Our target is a lipocalin-like domain-containing protein from an Acidobacteriota bacterium: MLAMSVVPSSVRAACTNHTGAGTWGFSTSGSIPAIGAVAATGIFTQDVSGKITGKQTRSLNGDIADETFTGTGTINPDCTGTATIQVFESGVLVRTTTLNVVYDDGGREARAVFTSLVLADGTSLPTIITFEARRVFPKKSD

Our starting binder is a nanobody: DVQLQASGGGSVQAGGSLRLSCVASQNIPSFYRMGWYRQVPGSQRERVALIKGDRIEYAGSVEGRFTISRDNAKNSIYLQMNNLKPEDSAVYYCRAGVFRFYWGQGTQVTVSS

Modelled complex:
């Protein structure tokens, strides 16, 4: 066996809760196999405690709606993370989603896949939905 | 918003039949989930029958006795209820949607022994 050097882990686990803090623009795309194709675009803020708030326009098979969301995220030192998001239409909770997230490009970008989607009545729907986000620059006012 | 109007409730003797109708205010996309629910005072609203695309599901307590159907040209869904039992007495509600769900007003079904 050739001598295998252990790659130093000194390429810092540079991520902290601050890595996600700020204002992000994003898109999602994919499908909910039992329902149809889905896409969305929007904007959110995340604070240093991991609290998330935002809004989006989503298309479900061409059926357009505006939604707001709140949630929480957790960021690991290795720049992976998770998020739990409650989504609202006209102030009514319509679903809860979870995501596994990766932060890259020095924390300027994030990528994710949805890991669950549960409707307000408790029905769980499988998803194949990806998420891409970049920091908004300069800061956007609503 | 979609508005739903349920009708067709009433009183019937055990063993009888009723047909409930639910009319939508606009075209309902075919991928919407549509169904009937019922509620007895003091209990949670329970699912009775659901249409999910080309699949249909029934609560075990009504399977074989109730039939759900839809008529897209009339923006309507129906619940044919046969061999009714006193335990079927409830307020029946129709529902449609995917993420946001729209509910109809209830229609009372009363089955006498």
């Amino acid at each position: 066996m050739l001598a295998m050097s252990v790659v130093p882990s000194s390429v810092r686990a540079a991520c902290t809760n601050h890595t996600g803090a700020g204002t992000w623009g994003f898109s999602t795309s994919g499908s909910i196999p039992a329902i149809g194709a889905v896409a969305a675009t929007g904007i959110f803020t995340q604070d240093v405690s991991g609290k998330i708030t935002g809004k989006q326009t989503r298309s479900l098979n061409g059926d357009i709606a505006d939604e707001t969301f709140t949630g929480t995220g957790t960021i690991n030192p290795d720049c992976t993370g998770t998020a739990t998001i409650q989504v609202f239409e006209s102030g009514v909770l319509v679903r809860t989603t979870t995501l596994n997230v990766v932060y890259d490009d020095g924390g300027r970008e994030a990528r994710a896949v949805f890991t669950s989607l549960v409707l307000a009545d408790g029905t769980s729907l499988p998803t194949i939905i990806t998420f891409e986000a970049r920091r908004v620059f300069p800061k956007k006012s609503d | 918003d979609v508005q739903l109007q349920a009708s067709g409730g009433g009183s019937v003797q055990a063993g009888g039949s009723l047909r409930l109708s639910c009319v939508a205010s606009q075209n309902i996309p075919s991928f919407y989930r549509m169904g009937w629910y019922r509620q007895v005072p003091g209990s949670q609203r329970e699912r009775v029958a659901l249409i999910k695309g080309d699949r249909i599901e029934y609560a075990g307590s009504v399977e074989g006795r109730f039939t759900i159907s839809r008529d897209n040209a009339k923006n309507s869904i129906y619940l044919q209820m046969n061999n009714l039992k006193p335990e079927d007495s409830a307020v029946y509600y129709c529902r449609a949607g995917v993420f946001r769900f729209y509910w109809g007003q209830g229609t009372q079904v009363t089955v006498s022994s």

The site combines hydrophobic target residues, including I35, L60 and L119, with charged ones such as R58, D63 and D121. From the binder's CDR1, F31 and R33 rest against target I35, while Y32 hydrogen-bonds to D63. From CDR3, V98 meets target I35 and L60, R95 forms a salt bridge with D121, and F99 lies among I32, R58, L60, V94, L117, L119 and the target's own R95.

Numbering runs sequentially along each chain, without an antibody scheme. Every structure and outcome here is computed rather than measured.

We begin with F99R, which in this model appears to leave the binder far worse at binding. The phenylalanine lay in a largely hydrophobic patch, and with arginine the binder has no reliable placement. A positive charge probably sits poorly there, beside target R58 and R95.

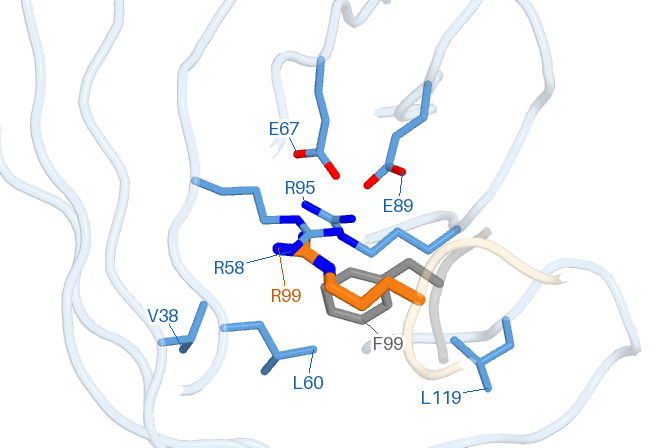
F99R laid onto the earlier pose, with the old side chain gray, the new one orange, and target residues including R58, L60 and R95 blue. Each close-up shows one of several predicted models, with close polar atoms joined by dashes; the text follows the consensus of the predictions, so the two can differ.

Next come F31Y and F99V, and the model suggests they leave affinity far lower. No dependable complex emerges. Valine may be too small to span the patch F99 covered, though the two mutations cannot be separated here.

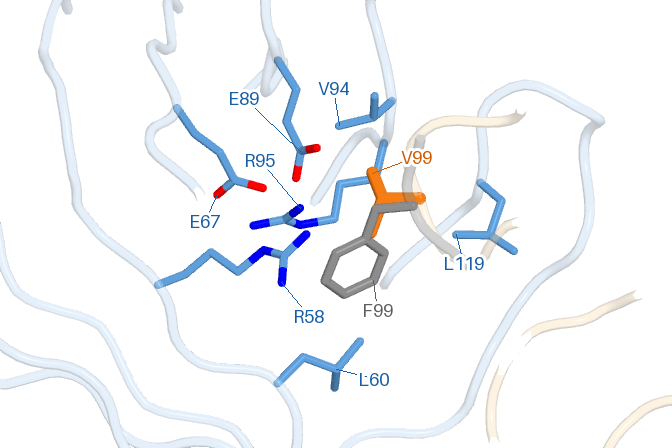
F99V laid onto the earlier pose, near target L60, V94 and L119.

F101Q, assessed against the target, gives essentially no change in predicted affinity. This CDR3 ring only grazes target D121, so there seems little to lose when glutamine makes no lasting contact. The starting design remains the running best.

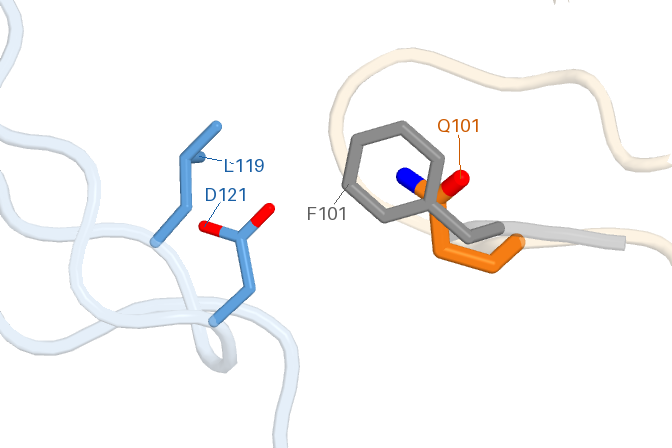
F101Q beside target L119 and D121.

The pair Y32F and K52H is predicted to enhance affinity and becomes the running best. Position 32 gives up its hydrogen bond to target D63, while in CDR2 histidine reaches I35, where lysine had no stable contact. Binder R33 also gains a salt bridge to target D121, and F101 settles against that aspartate. These gains plausibly outweigh the lost bond.

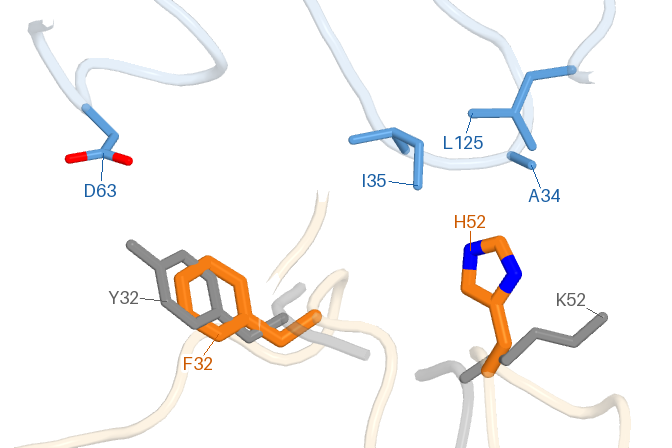
K52H and Y32F with target I35, D63 and L125.

Adding F31Y and M34P appears, in the model, to improve binding, and we keep both. Tyrosine meets target I35, L60 and N61 just as phenylalanine did, and position 34 stays off the target. The contacts do not explain this gain.

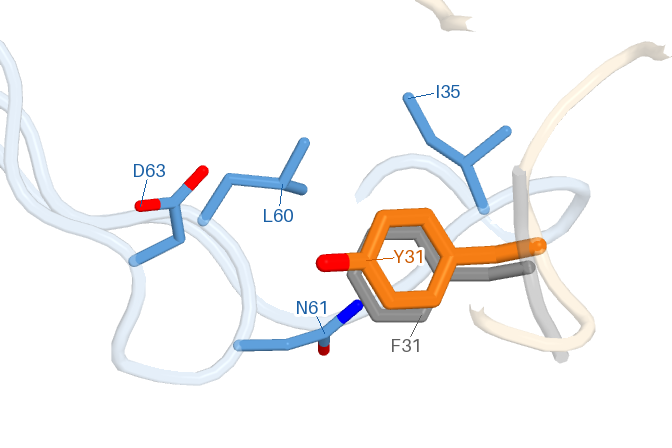
F31Y with target I35, L60 and N61.

With R33F and R100K, the model suggests higher affinity, so both join the running best. Position 33 trades its salt bridge to target D121 and hydrogen bond to T123 for packing across I35, L119 and L125, aliphatic side chains that should suit a ring. Position 100 skims target E89, S90 and V94 either way. The ring is a tempting explanation, but it is not tested alone.

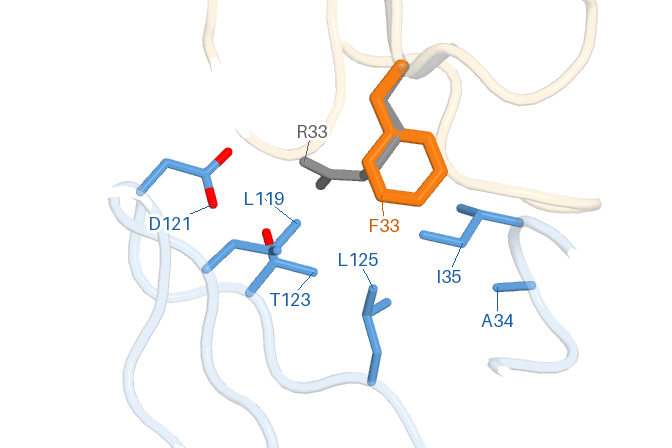
R33F among target I35, L119, D121 and L125.

V98Y with F101I gives a large loss in computed affinity. Y98 adds target L60 to I35, I101 adds A120 to D121, and framework hydrogen bonds appear. However, binder Y31 loses L60 and N61, and F99 loses the contact with I35 that it has in the running best. The new contacts may come at the expense of better ones.

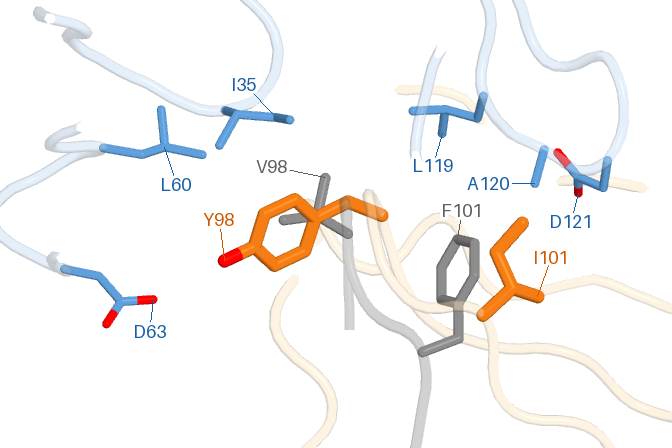
V98Y and F101I with target I35, L60, A120 and D121.

Y31I with F33Y is predicted to lower affinity sharply. Isoleucine holds none of the tyrosine's contacts, Y33 keeps target I35 and L125 but drops L119, and binder F99 leaves I35. Thinner hydrophobic packing is a likely cause.

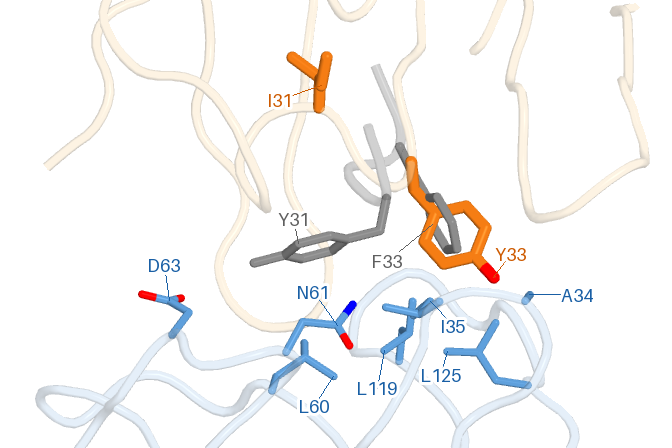
F33Y and Y31I with target I35, L60, L119 and L125.

In this model, Y31V alone appears to make binding much worse. Valine retains target N61 but loses I35 and L60, and binder F99 again parts from I35. A short, branched side chain apparently cannot cover the surface that the ring does.

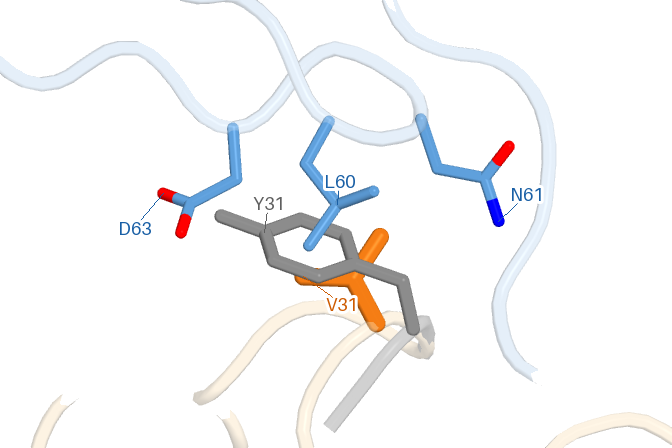
Y31V near target L60, N61 and D63, with the old binder laid onto the new pose.

For G53Y and F99L, the model suggests affinity far below the running best. Glycine only brushed target A34, F99 was extensively packed, and the variant cannot be placed with confidence. Either the lost ring or the added bulk in CDR2 could be responsible.

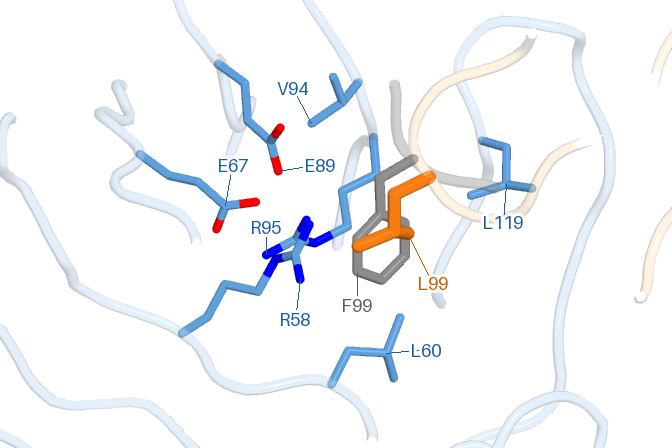
F99L with target R58, L60, V94 and L119.

F33E with R95P brings a steep drop in predicted affinity, and no convincing binding geometry. Glutamate puts a charge where a ring met target I35, L119 and L125. Proline removes binder R95's salt bridge to D121 and may distort the base of CDR3.

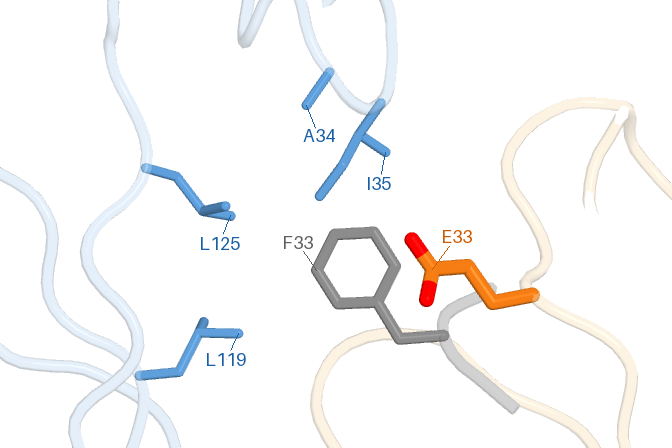
F33E with target I35, L119 and L125.

Y31E with F99R is computed to be strongly affinity-lowering. Both rings leaned on target I35 and L60, and with charges in their place the binder's position is uncertain. That fits what we saw with F99R alone.

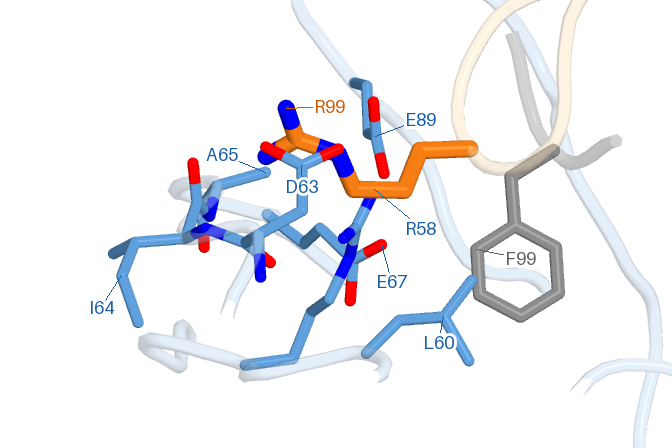
F99R laid onto the earlier pose, near target R58, L60 and E67.

H52Q and F99W appear to leave the modelled binder far worse at binding. Histidine had come to rest against target T123 and L125, which glutamine only grazes. Tryptophan gains L117 but loses I35 and R58, so the larger ring may fit less well. A new hydrogen bond from binder Y31 to D63 does not rescue the pair.

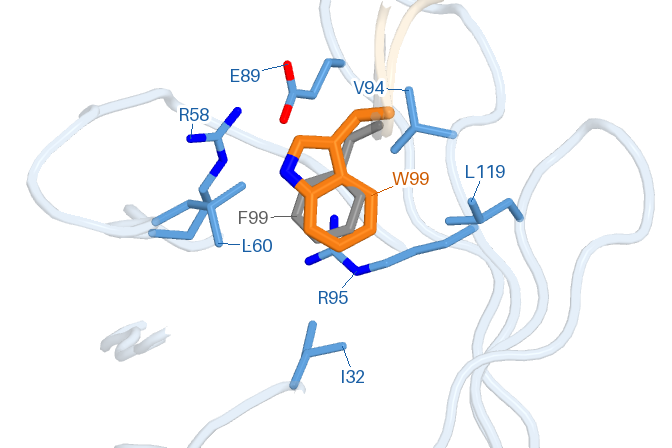
F99W among target I32, R58, L60 and L119.

The model suggests that F33V with H52Q leaves affinity much lower. Valine scarcely reaches target I35 and misses L119 and L125, while binder F99 loses I35 and F101 loses D121. Q52 hydrogen-bonds to the backbone of target S124, and framework bonds form too, but they seem a poor exchange for that packing.

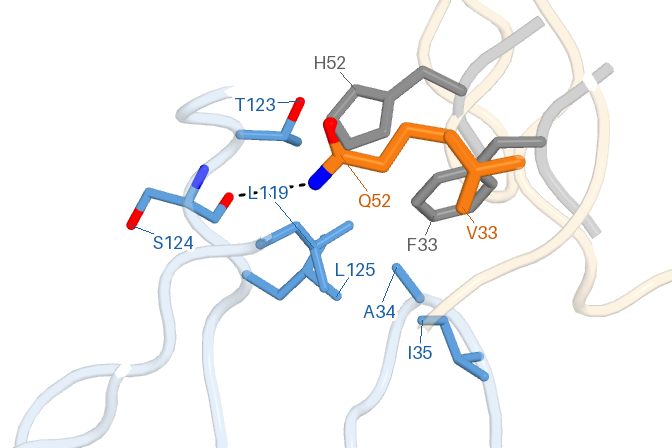
H52Q and F33V with target I35, L119, S124 and L125.

Y31R with G53S gives a large predicted loss in affinity. Arginine keeps target I35 but not L60 or N61, and binder F99 slips off I35. Serine, like glycine, only brushes A34, so the visible change centres on the missing ring.

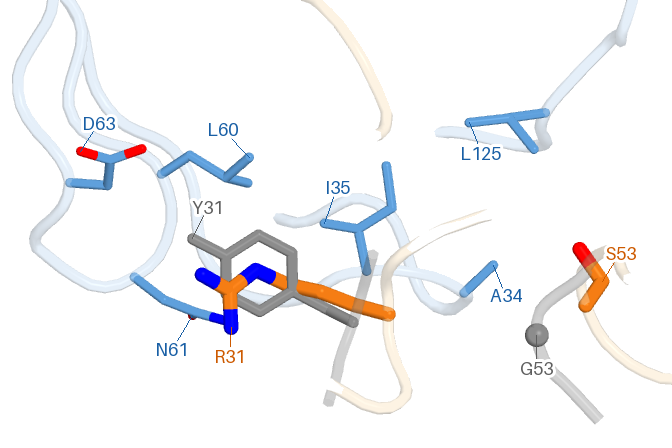
Y31R and G53S with target A34, I35, L60 and N61.

F32W is predicted to enhance affinity, and it becomes the running best. Neither ring makes a consistent contact with the target, so direct packing offers no explanation. Tryptophan might help shape CDR1, but that is conjecture.

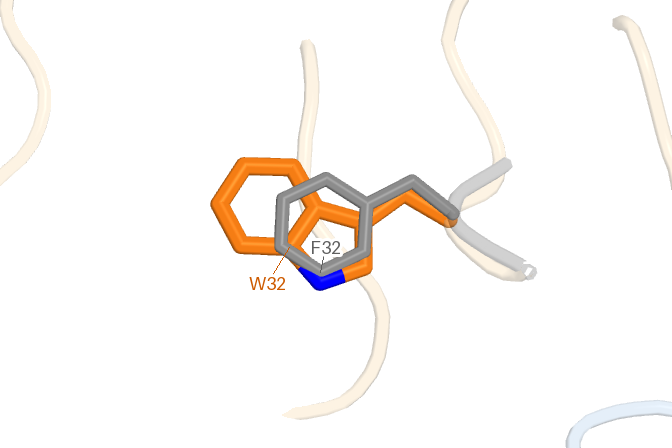
F32W, with no target residue close enough to be drawn.

In this model, F101L appears to weaken binding greatly. The ring now lies against target A120 and D121, and leucine holds neither. Replacing it was harmless in round three, when it hardly reached the target, so the position seems to matter once it is engaged.

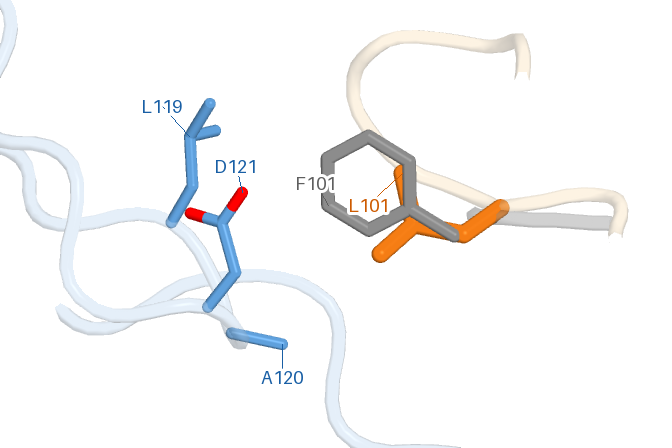
F101L beside target L119, A120 and D121.

With Y31F and F101Q, the model suggests far lower affinity. F31 keeps target I35, L60 and N61, but glutamine loses A120 and D121, and binder F99 loses I35. The previous round points toward position 101, although the missing hydroxyl may contribute.

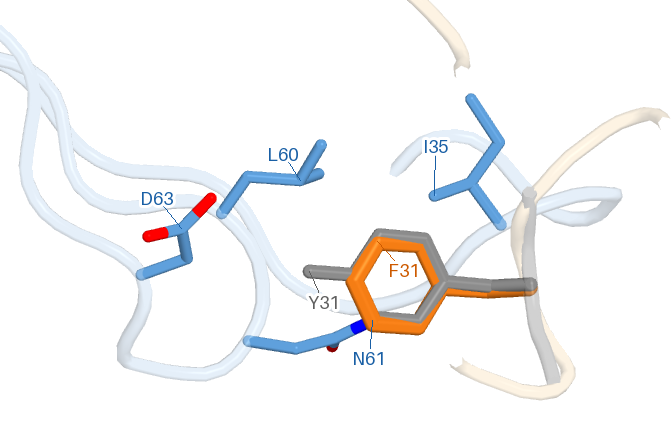
Y31F with target I35, L60, N61 and D63.

The best design overall comes from round sixteen. It carries F31Y, Y32W, R33F, M34P, K52H and R100K, and is predicted to bind far better than the start, with a confidently modelled interface.

Here is its sequence: DVQLQASGGGSVQAGGSLRLSCVASQNIPSYWFPGWYRQVPGSQRERVALIHGDRIEYAGSVEGRFTISRDNAKNSIYLQMNNLKPEDSAVYYCRAGVFKFYWGQGTQVTVSS

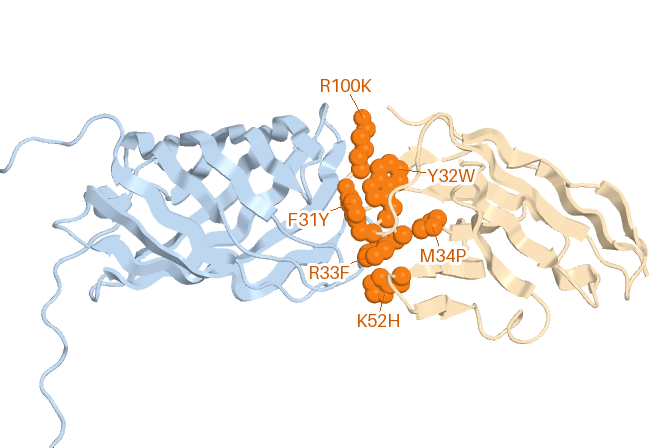
The final complex, with the target pale blue, the binder pale orange and side chains that differ from the start as orange spheres.

So what does this target want? The predictions favor aromatic rings over its hydrophobic surface: binder F99 in the patch around target L60, V94 and L119, Y31 across I35, L60 and N61, and F33 on I35, L119 and L125, with V98 alongside on I35. Around target D121, they favor F101 for packing, accompanied by salt bridges from binder R95 and framework R47. They also favor tryptophan at binder position 32, without direct contact.

Single mutations support the choices at positions 31, 32, 99 and 101, while the case for F33 rests on pairs. The predictions argue against swapping the interface rings for charged or smaller aliphatic side chains, and suggest caution with extra bulk at 98 or 99, or with hydrogen bonds gained at the cost of ring packing.